# Side-chain swaps in an antibody Fv against a Bacillota RNA-binding protein

The starting design was an antibody Fv set against a helix, a loop and neighbouring strands of an RNA-binding protein from Bacillota, possibly one domain of it. All structures and binding effects described here were computed, not measured.

Target: MRLVLIGQKRATASSLLRYEIEGERIPQVGDLSIVTDWEGVPRCVIETTEITIIPFSDITYDICKREGEDDTLESWVEGHAHFFKEDGKQLGYEFSDDMLVVFEDFEVVYQV

Starting design: VH: QVQLQQSGTELKKPGASVKISCKATGYDFEIHFMEWIKQRPGHGLEWIGEIHPKSRNTNYNENFKGKATFTANTSSNTVYMQLSSLTSEDSAVYYCARQDYYEMQSYWGQGTLVTVSA VL: DIVMTQSQKFMSTSVGDRVSVTCKASQNIQFLLAWYQEKPGQSPKTLIYSATKRASGVPDRFTGSASGTDFTLTITNVQSEDLAEYFCQQLFQYPFTFGGGTKLEIK

Modelled complex:
């Protein structure tokens, strides 16, 4: 959340399978979302500007750098492989290199 | 083995409604969206929308809002589509199909013919 | 809505030939495209998902490829049982639209 407010984090990544298992609509360009702090207090509104859905193995640094959390592709891959493996245990899917990842690019459109 | 079994042919008069069933076997019914597709000669295939059986969440093609309504019965692994206020434009074959975002693979029912005639 | 265009409505080929069915998207759909086969008297069957991946039980003579917004289903060593209509569908953005279909005849 802090990285979003300073403009460093401009994308987020999630598994496509999470949307299917939870029965949620895939994000669409133009969607507005309220970003809260860990206490649930609204801090900003973001607007989805681009959606990219690609296999985990096809992610390039040009894509993942927009998340603003990693300096290298290797760091991103290691961290997100771990994250998706844990997420898969919790939700009941298995991580694989060819699983689809949803990258959601966004802009802060209002800040409290 | 995934199988989708749809209810049989329907003959209806204009202004009536119809409810088509699609019974699923061979996979985890509750966590996959079920798609509905219309096929009319000369008009190709149209995506009507989808329902998630566990959450009951639905997504409709705007062109079918008010026309189509989806429901699901998780105890019988069955989804339903109701078409209201039938006209001759609703005469078509209707398919259910399972979505699988993990492999993006769809399985299709055998189709249900609906004929609307005075 | 994303428009999916299959410019050829009909194609004719011979057993043993190579044929390519094309599908063009009106905007970027990444690779979220499926190819379906509808044989006479049967419901559609998925051949290709994610633009290039073969569905289970589909012979390796069916291949999918993508270049930008242009998608191709290639059938090598065409068999008589390949007589069907072939449809593409994009699965990227609601509503999930279909191409108009291509009927393949085997001489």
């Amino acid at each position: 959340m802090r990285l979003v407010l300073i403009g460093q984090k401009r994308a987020t990544a999630s598994s496509l399978l999470r949307y299917e298992i939870e029965g949620e609509r895939i994000p669409q360009v133009g969607d507005l979302s309220i970003v809260t702090d860990w206490e649930g207090v609204p801090r900003c509104v973001i607007e989805t500007t681009e959606i990219t859905i690609i296999p985990f193995s096809d992610i390039t640094y040009d894509i993942c750098k927009r998340e603003g959390e990693d300096d290298t592709l290797e760091s991103w891959v290691e961290g997100h492989a771990h994250f998706f493996k844990e997420d898969g245990k919790q939700l009941g899917y298995e991580f694989s290199d060819d699983m689809l990842v949803v990258f959601e690019d966004f802009e802060v459109v209002y800040q409290v | 083995q995934v199988q989708l079994q749809q209810s049989g042919t329907e003959l209806k008069k204009p202004g009536a409604s119809v409810k088509i069933s699609c019974k699923a076997t061979g996979y985890d019914f509750e966590i996959h969206f079920m798609e509905w597709i219309k096929q009319r000669p000369g008009h190709g295939l149209e995506w009507i929308g989808e329902i998630h059986p566990k959450s009951r969440n639905t997504n409709y093609n705007e062109n079918f809002k008010g026309k189509a309504t989806f429901t699901a019965n998780t105890s019988s692994n069955t989804v339903y589509m109701q078409l209201s206020s039938l006209t001759s434009e609703d005469s078509a074959v209707y398919y259910c199909a399972r979505q699988d975002y993990y492999e993006m693979q769809s399985y299709w029912g055998q189709g249900t013919l609906v004929t609307v005639s005075a | 809505d994303i428009v999916m265009t299959q410019s050829q409505k009909f194609m004719s080929t011979s057993v043993g030939d190579r044929v390519s069915v094309t599908c063009k998207a009106s905007q970027n759909i990444q690779f979220l495209l499926a190819w379906y086969q509808e044989k006479p008297g049967q419901s559609p069957k998925t051949l290709i998902y994610s633009a290039t991946k073969r569905a289970s039980g589909v012979p390796d003579r069916f291949t999918g490829s993508a270049s930008g917004t242009d998608f191709t289903l290639t059938i090598t060593n065409v068999q008589s049982e390949d007589l069907a209509e072939y449809f593409c569908q994009q699965l990227f953005q609601y509503p999930f639209t279909f191409g108009g279909g291509t009927k393949l005849e085997i001489k």

Residues are numbered sequentially along each chain, and binder residues are marked heavy or light. The heavy chain covered the target's helix around Leu16 to Ile21 and the following loop at Gly23 and Arg25. The light chain lay over the target's strand from Ile51 to Ile54, also reaching Arg25 and Gln28.

## Round 1: light F92S

With light F92S in CDR-L3, predicted affinity fell. The phenylalanine had rested against the target's Ile51 and Ile53, whereas the serine variant could not be placed reliably. A small polar side chain probably left these hydrophobic strand residues poorly covered.

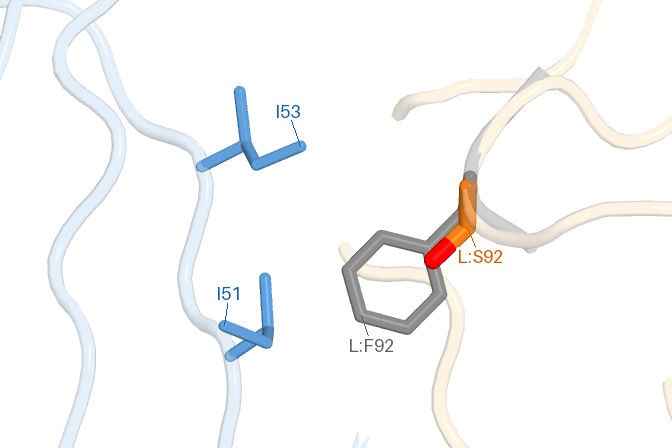
Light F92S beside target Ile51 and Ile53, with the old side chain gray, the new one orange and target residues blue. Only one of the repeated predictions is pictured each time, with dashes for its possible hydrogen bonds; some don't hold up in repeat predictions, and the text doesn't count them.

## Round 2: heavy Y102K

Heavy Y102K, in CDR-H3, was predicted to bind far better and became the best design so far. The tyrosine had contacted target Leu17 and hydrogen-bonded to Ser96; lysine only grazed Leu17, Glu20 and Leu100. Elsewhere, heavy Met104 traded target Leu100 for Leu16, and light Tyr94 gained hydrogen bonds to target Ile26 and Gln28. The benefit may have come from this resettling, or from placing positive charge near acidic Glu20.

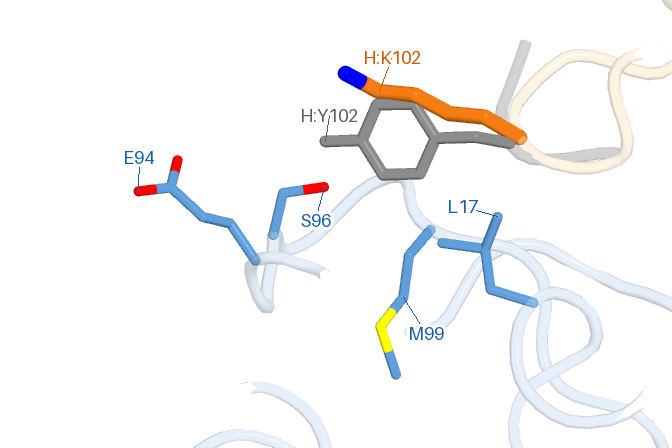
Heavy Y102K with target Leu17, Glu94, Ser96 and Met99.

## Round 3: heavy N57T

Computed binding went down sharply with heavy N57T in CDR-H2. Asparagine had hydrogen-bonded to the backbone of target Gly23, and with threonine no dependable complex emerged. The shorter, branched side chain may have been unable to reach that backbone.

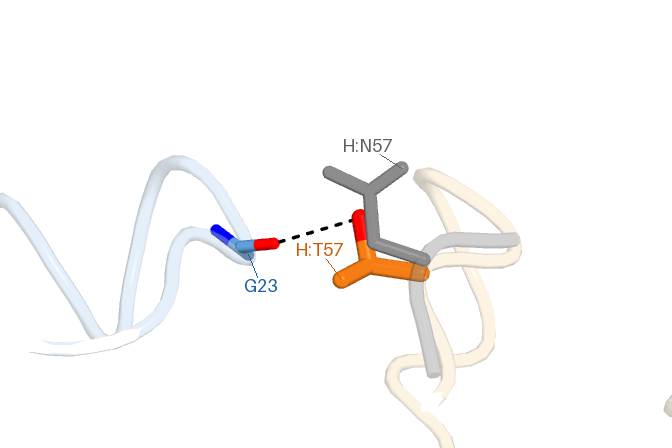
Heavy N57T beside target Gly23.

## Round 4: heavy N57D

Heavy N57D was also a far poorer predicted binder, and its placement was uncertain. Aspartate has nearly the shape of asparagine but cannot donate a hydrogen bond, which suggested that target Gly23 needed a donor. Negative charge near target Glu22 may have added to the cost.

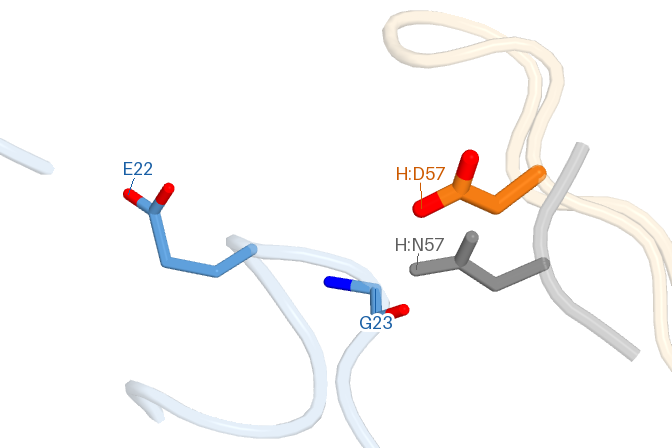
Heavy N57D with target Glu22 and Gly23.

## Round 5: heavy S55E

Heavy S55E, in CDR-H2, was predicted to be harmful. Both serine and glutamate merely brushed target Glu22 and Gly23, but heavy Ile31 lost its contact with target Ile21. Repulsion from Glu22 could have disturbed this edge of the interface.

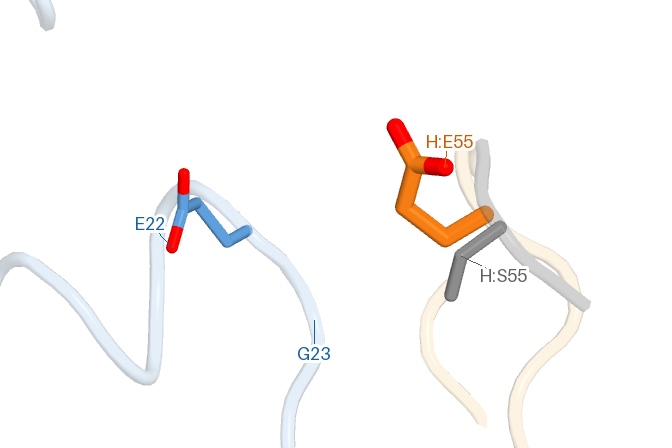
Heavy S55E near target Glu22 and Gly23.

## Round 6: heavy H52Q

The heavy H52Q variant was predicted to bind worse. This CDR-H2 histidine had hydrogen-bonded to the backbone of target Glu20 and lain against Gly23. Glutamine bonded to the Gly23 backbone instead, and the binder shifted.

Heavy Glu35 and Glu50 gained salt bridges to target Arg25, and heavy Phe33 moved from Gly23 to Arg25. However, heavy Ile31 left target Ile21, and heavy His32 lost its hydrogen bond to Glu20. The new salt bridges apparently did not repay the looser hold on the helix.

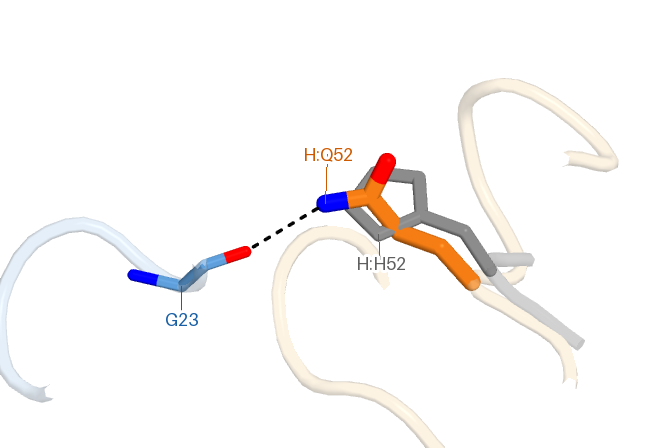
Heavy H52Q beside target Gly23, with the old binder overlaid on the new pose.

## Round 7: light Q93P

Light Q93P, in CDR-L3, was predicted to be harmless but no improvement, and was not kept. Either residue made only glancing contact with target Gln28. Neighbouring light Phe92 gained contacts with target Ile26, Gln28 and Ile53, so a longer set of contacts did not by itself mean a better design.

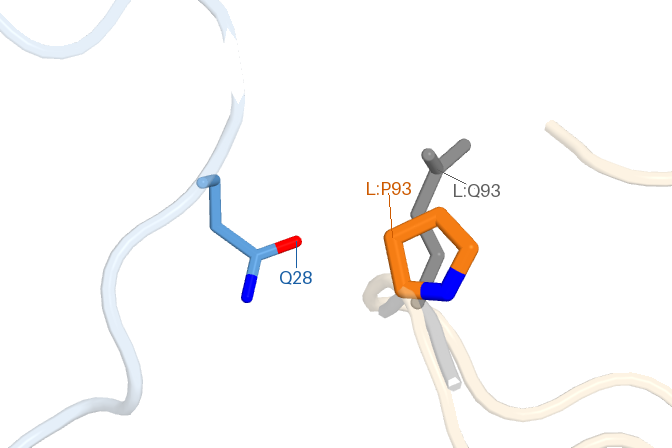
Light Q93P near target Gln28.

## Round 8: light F92W

Predicted affinity fell steeply with light F92W. Phenylalanine had at this stage been resting on target Ile51, and the tryptophan variant found no convincing binding position. The larger ring was probably too bulky for the space beside the strand.

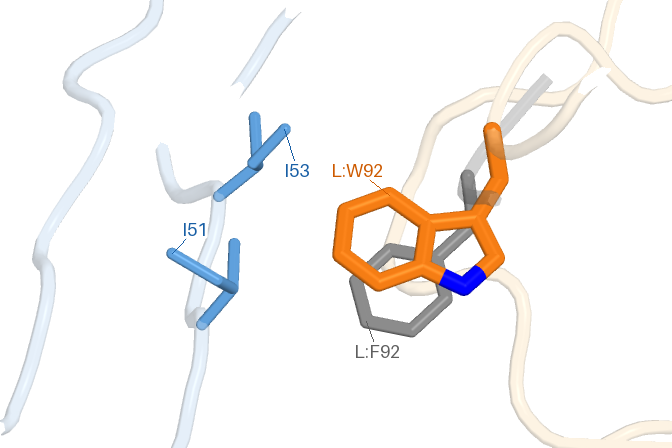
Light F92W with target Ile51 and Ile53.

## Round 9: heavy Q99I

Heavy Q99I, at the base of CDR-H3, raised predicted affinity and joined Y102K in the best design so far. Isoleucine, like glutamine, scarcely reached target Glu20, while light Phe92 regained target Ile53. Direct contacts did not explain the gain; isoleucine may have helped support the loop from within.

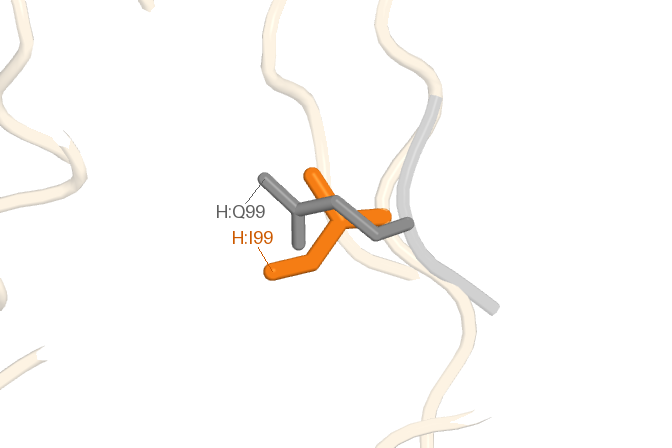
Heavy Q99I, with no target residue close enough to be drawn.

## Round 10: light F92L

Computed binding stayed about level with light F92L, and phenylalanine was retained. Leucine kept the contact with target Ile53 but gave up Ile51. Taken with serine and tryptophan, this suggested that hydrophobic character and moderate size mattered more here than an aromatic ring.

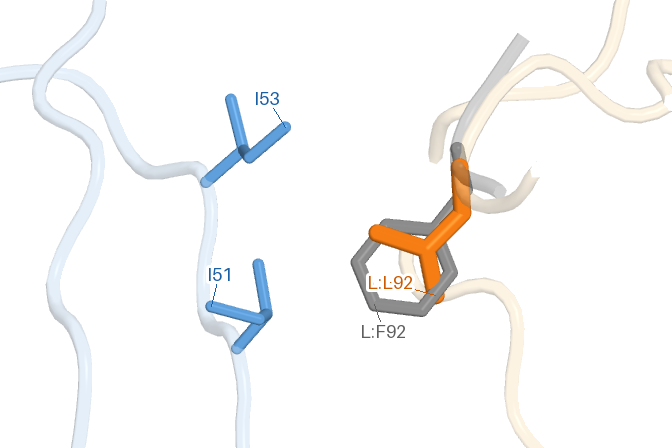
Light F92L beside target Ile51 and Ile53.

## Round 11: heavy F33Y

Heavy F33Y, in CDR-H1, was predicted to bind far worse. Phenylalanine had lain against target Glu20 and Gly23. Tyrosine kept Gly23 and added hydrogen bonds to the backbone of Gly23 and Glu24, but left Glu20, and light Tyr94 lost its bond to target Ile26. Making room for the hydroxyl may have spoiled a close fit.

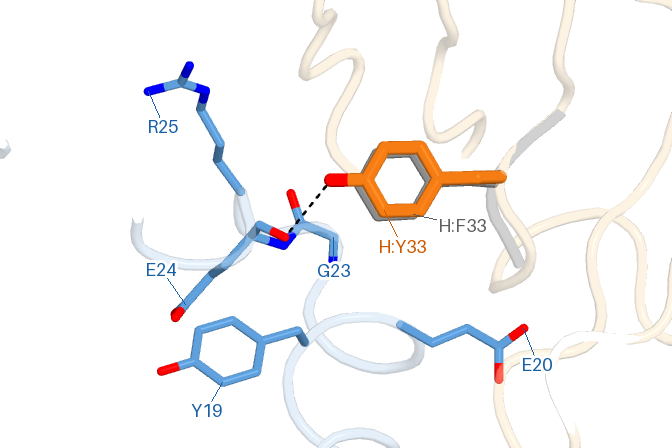
Heavy F33Y with target Tyr19, Glu20, Gly23, Glu24 and Arg25.

## Round 12: heavy N57H

Heavy N57H was predicted to be very harmful. The asparagine's bond to target Gly23 gave way to a complex that could not be modelled with confidence. Histidine can donate a hydrogen bond, so the site seemed to require asparagine's size and geometry as well.

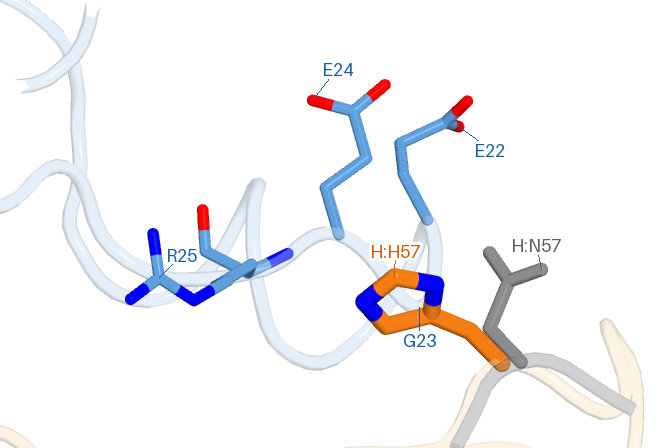
Heavy N57H overlaid on the earlier design's pose, with target Glu22, Gly23, Glu24 and Arg25.

## Round 13: light L32R

Light L32R, in CDR-L1, gave a far poorer predicted binder. Leucine had sat against target Ile53, while the arginine variant had no trustworthy placement. A long, charged side chain was probably ill suited to this hydrophobic patch.

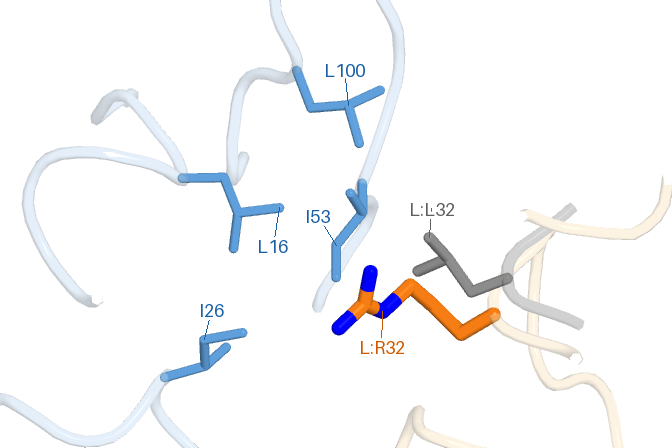
Light L32R with target Leu16, Ile26, Ile53 and Leu100.

## Round 14: heavy F33N

With heavy F33N, computed binding went down. The ring's contacts with target Glu20 and Gly23 disappeared, and asparagine made no lasting contact of its own. Glycine leaves the backbone exposed, and a flat ring could probably cover it as a short amide could not.

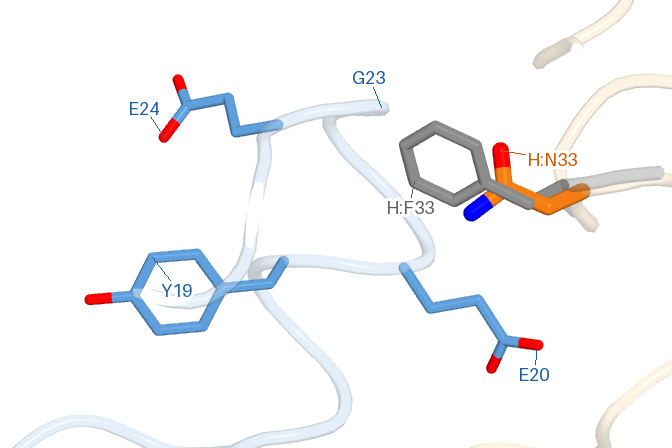
Heavy F33N with target Tyr19, Glu20, Gly23 and Glu24.

## Round 15: heavy F33E

Heavy F33E lowered predicted affinity greatly and left the binding arrangement in doubt. It removed the same ring from target Glu20 and Gly23 and introduced a negative charge, which Glu20 and Glu24 would be expected to repel.

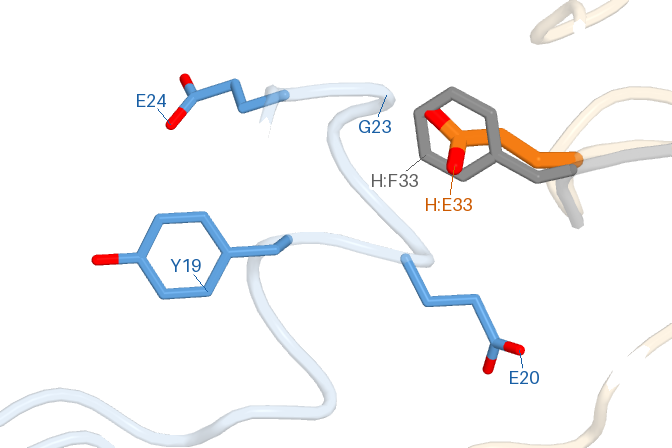
Heavy F33E overlaid on the earlier design's pose, with target Tyr19, Glu20, Gly23 and Glu24.

## Round 16: heavy D100Q

The CDR-H3 swap heavy D100Q was predicted to bind far worse. Aspartate had sat close to the like charge of target Glu20, yet its neutral replacement yielded no reliable complex. The target contacts did not account for this; the aspartate may have helped shape its own loop.

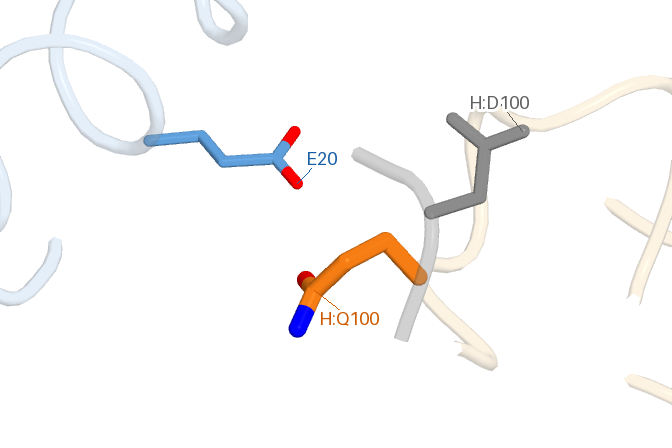
Heavy D100Q near target Glu20.

## Round 17: heavy M104L

Predicted affinity fell with heavy M104L in CDR-H3. Methionine had reached target Leu16, but leucine held no steady contact. Heavy Tyr101 also lost its backbone hydrogen bond to target Glu20, and light Phe92 lost target Ile53. Methionine's longer, more flexible side chain probably spanned the gap better.

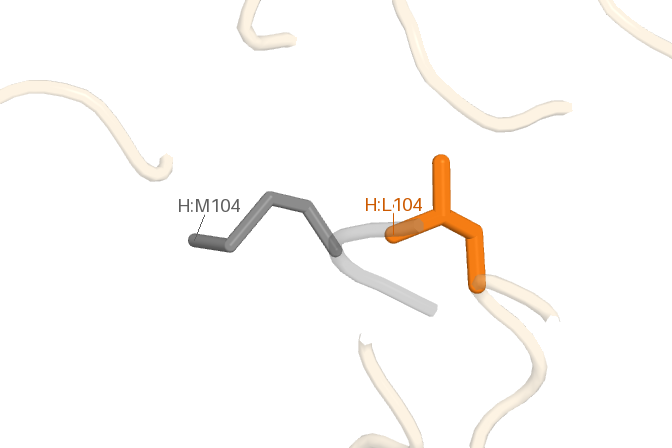
Heavy M104L, with the old binder overlaid on the new pose and no target residue close enough to be drawn.

## Round 18: light Q30D

Light Q30D, in CDR-L1, was predicted to bind better and was kept. Glutamine had hydrogen-bonded to the backbone of target Ile51 and Ile53 and touched Thr52. Aspartate kept a backbone bond to Ile53 and lay against Ile53 and Ile54. The shorter side chain may have fitted the strand's edge more snugly.

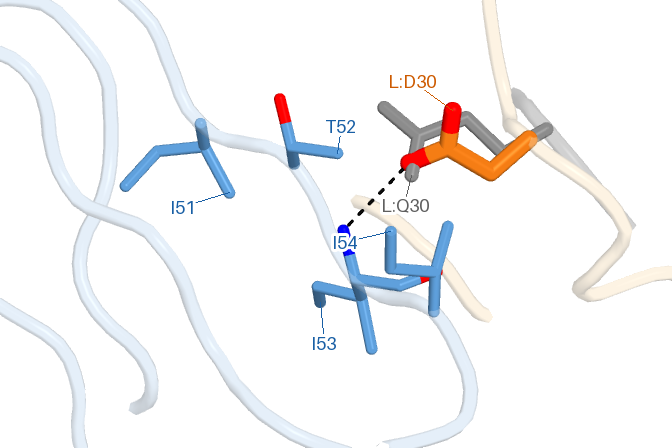
Light Q30D with target Ile51, Thr52, Ile53 and Ile54.

## The final design

The best design overall combined heavy Q99I/Y102K with light Q30D. It was predicted to bind far better than the start, with a confidently modelled interface.

Final design: VH: QVQLQQSGTELKKPGASVKISCKATGYDFEIHFMEWIKQRPGHGLEWIGEIHPKSRNTNYNENFKGKATFTANTSSNTVYMQLSSLTSEDSAVYYCARIDYKEMQSYWGQGTLVTVSA VL: DIVMTQSQKFMSTSVGDRVSVTCKASQNIDFLLAWYQEKPGQSPKTLIYSATKRASGVPDRFTGSASGTDFTLTITNVQSEDLAEYFCQQLFQYPFTFGGGTKLEIK

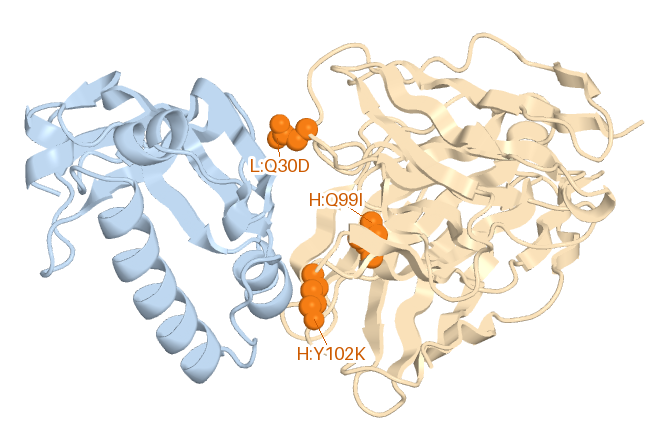
The whole final complex, with the target pale blue, the binder pale orange and side chains that differ from the start as orange spheres.

## What this target wants from a binder

Along the target's helix and loop, the predictions favored a precise fit: phenylalanine at heavy 33 over Glu20 and Gly23, histidine at heavy 52 and asparagine at heavy 57 for backbone hydrogen bonds, and methionine at heavy 104 for Leu16. Heavy Ile31, His32, Asn59 and Tyr101 and light Tyr94 also carried the modelled interface, though none was swapped. Within CDR-H3, the favored residues were isoleucine at 99, aspartate at 100 and lysine at 102.

At the target's strand around Ile53, the predictions favored medium-sized hydrophobic side chains, with leucine at light 32 and phenylalanine or leucine at light 92, plus aspartate at light 30 to accept a backbone hydrogen bond.

They disfavored new acidic residues facing the target's Glu20 to Glu24 stretch, and arginine, serine or tryptophan where each was tried against its hydrophobic strand. Extra hydrogen bonds and salt bridges gave no predicted benefit when they came at the expense of the existing fit around Glu20.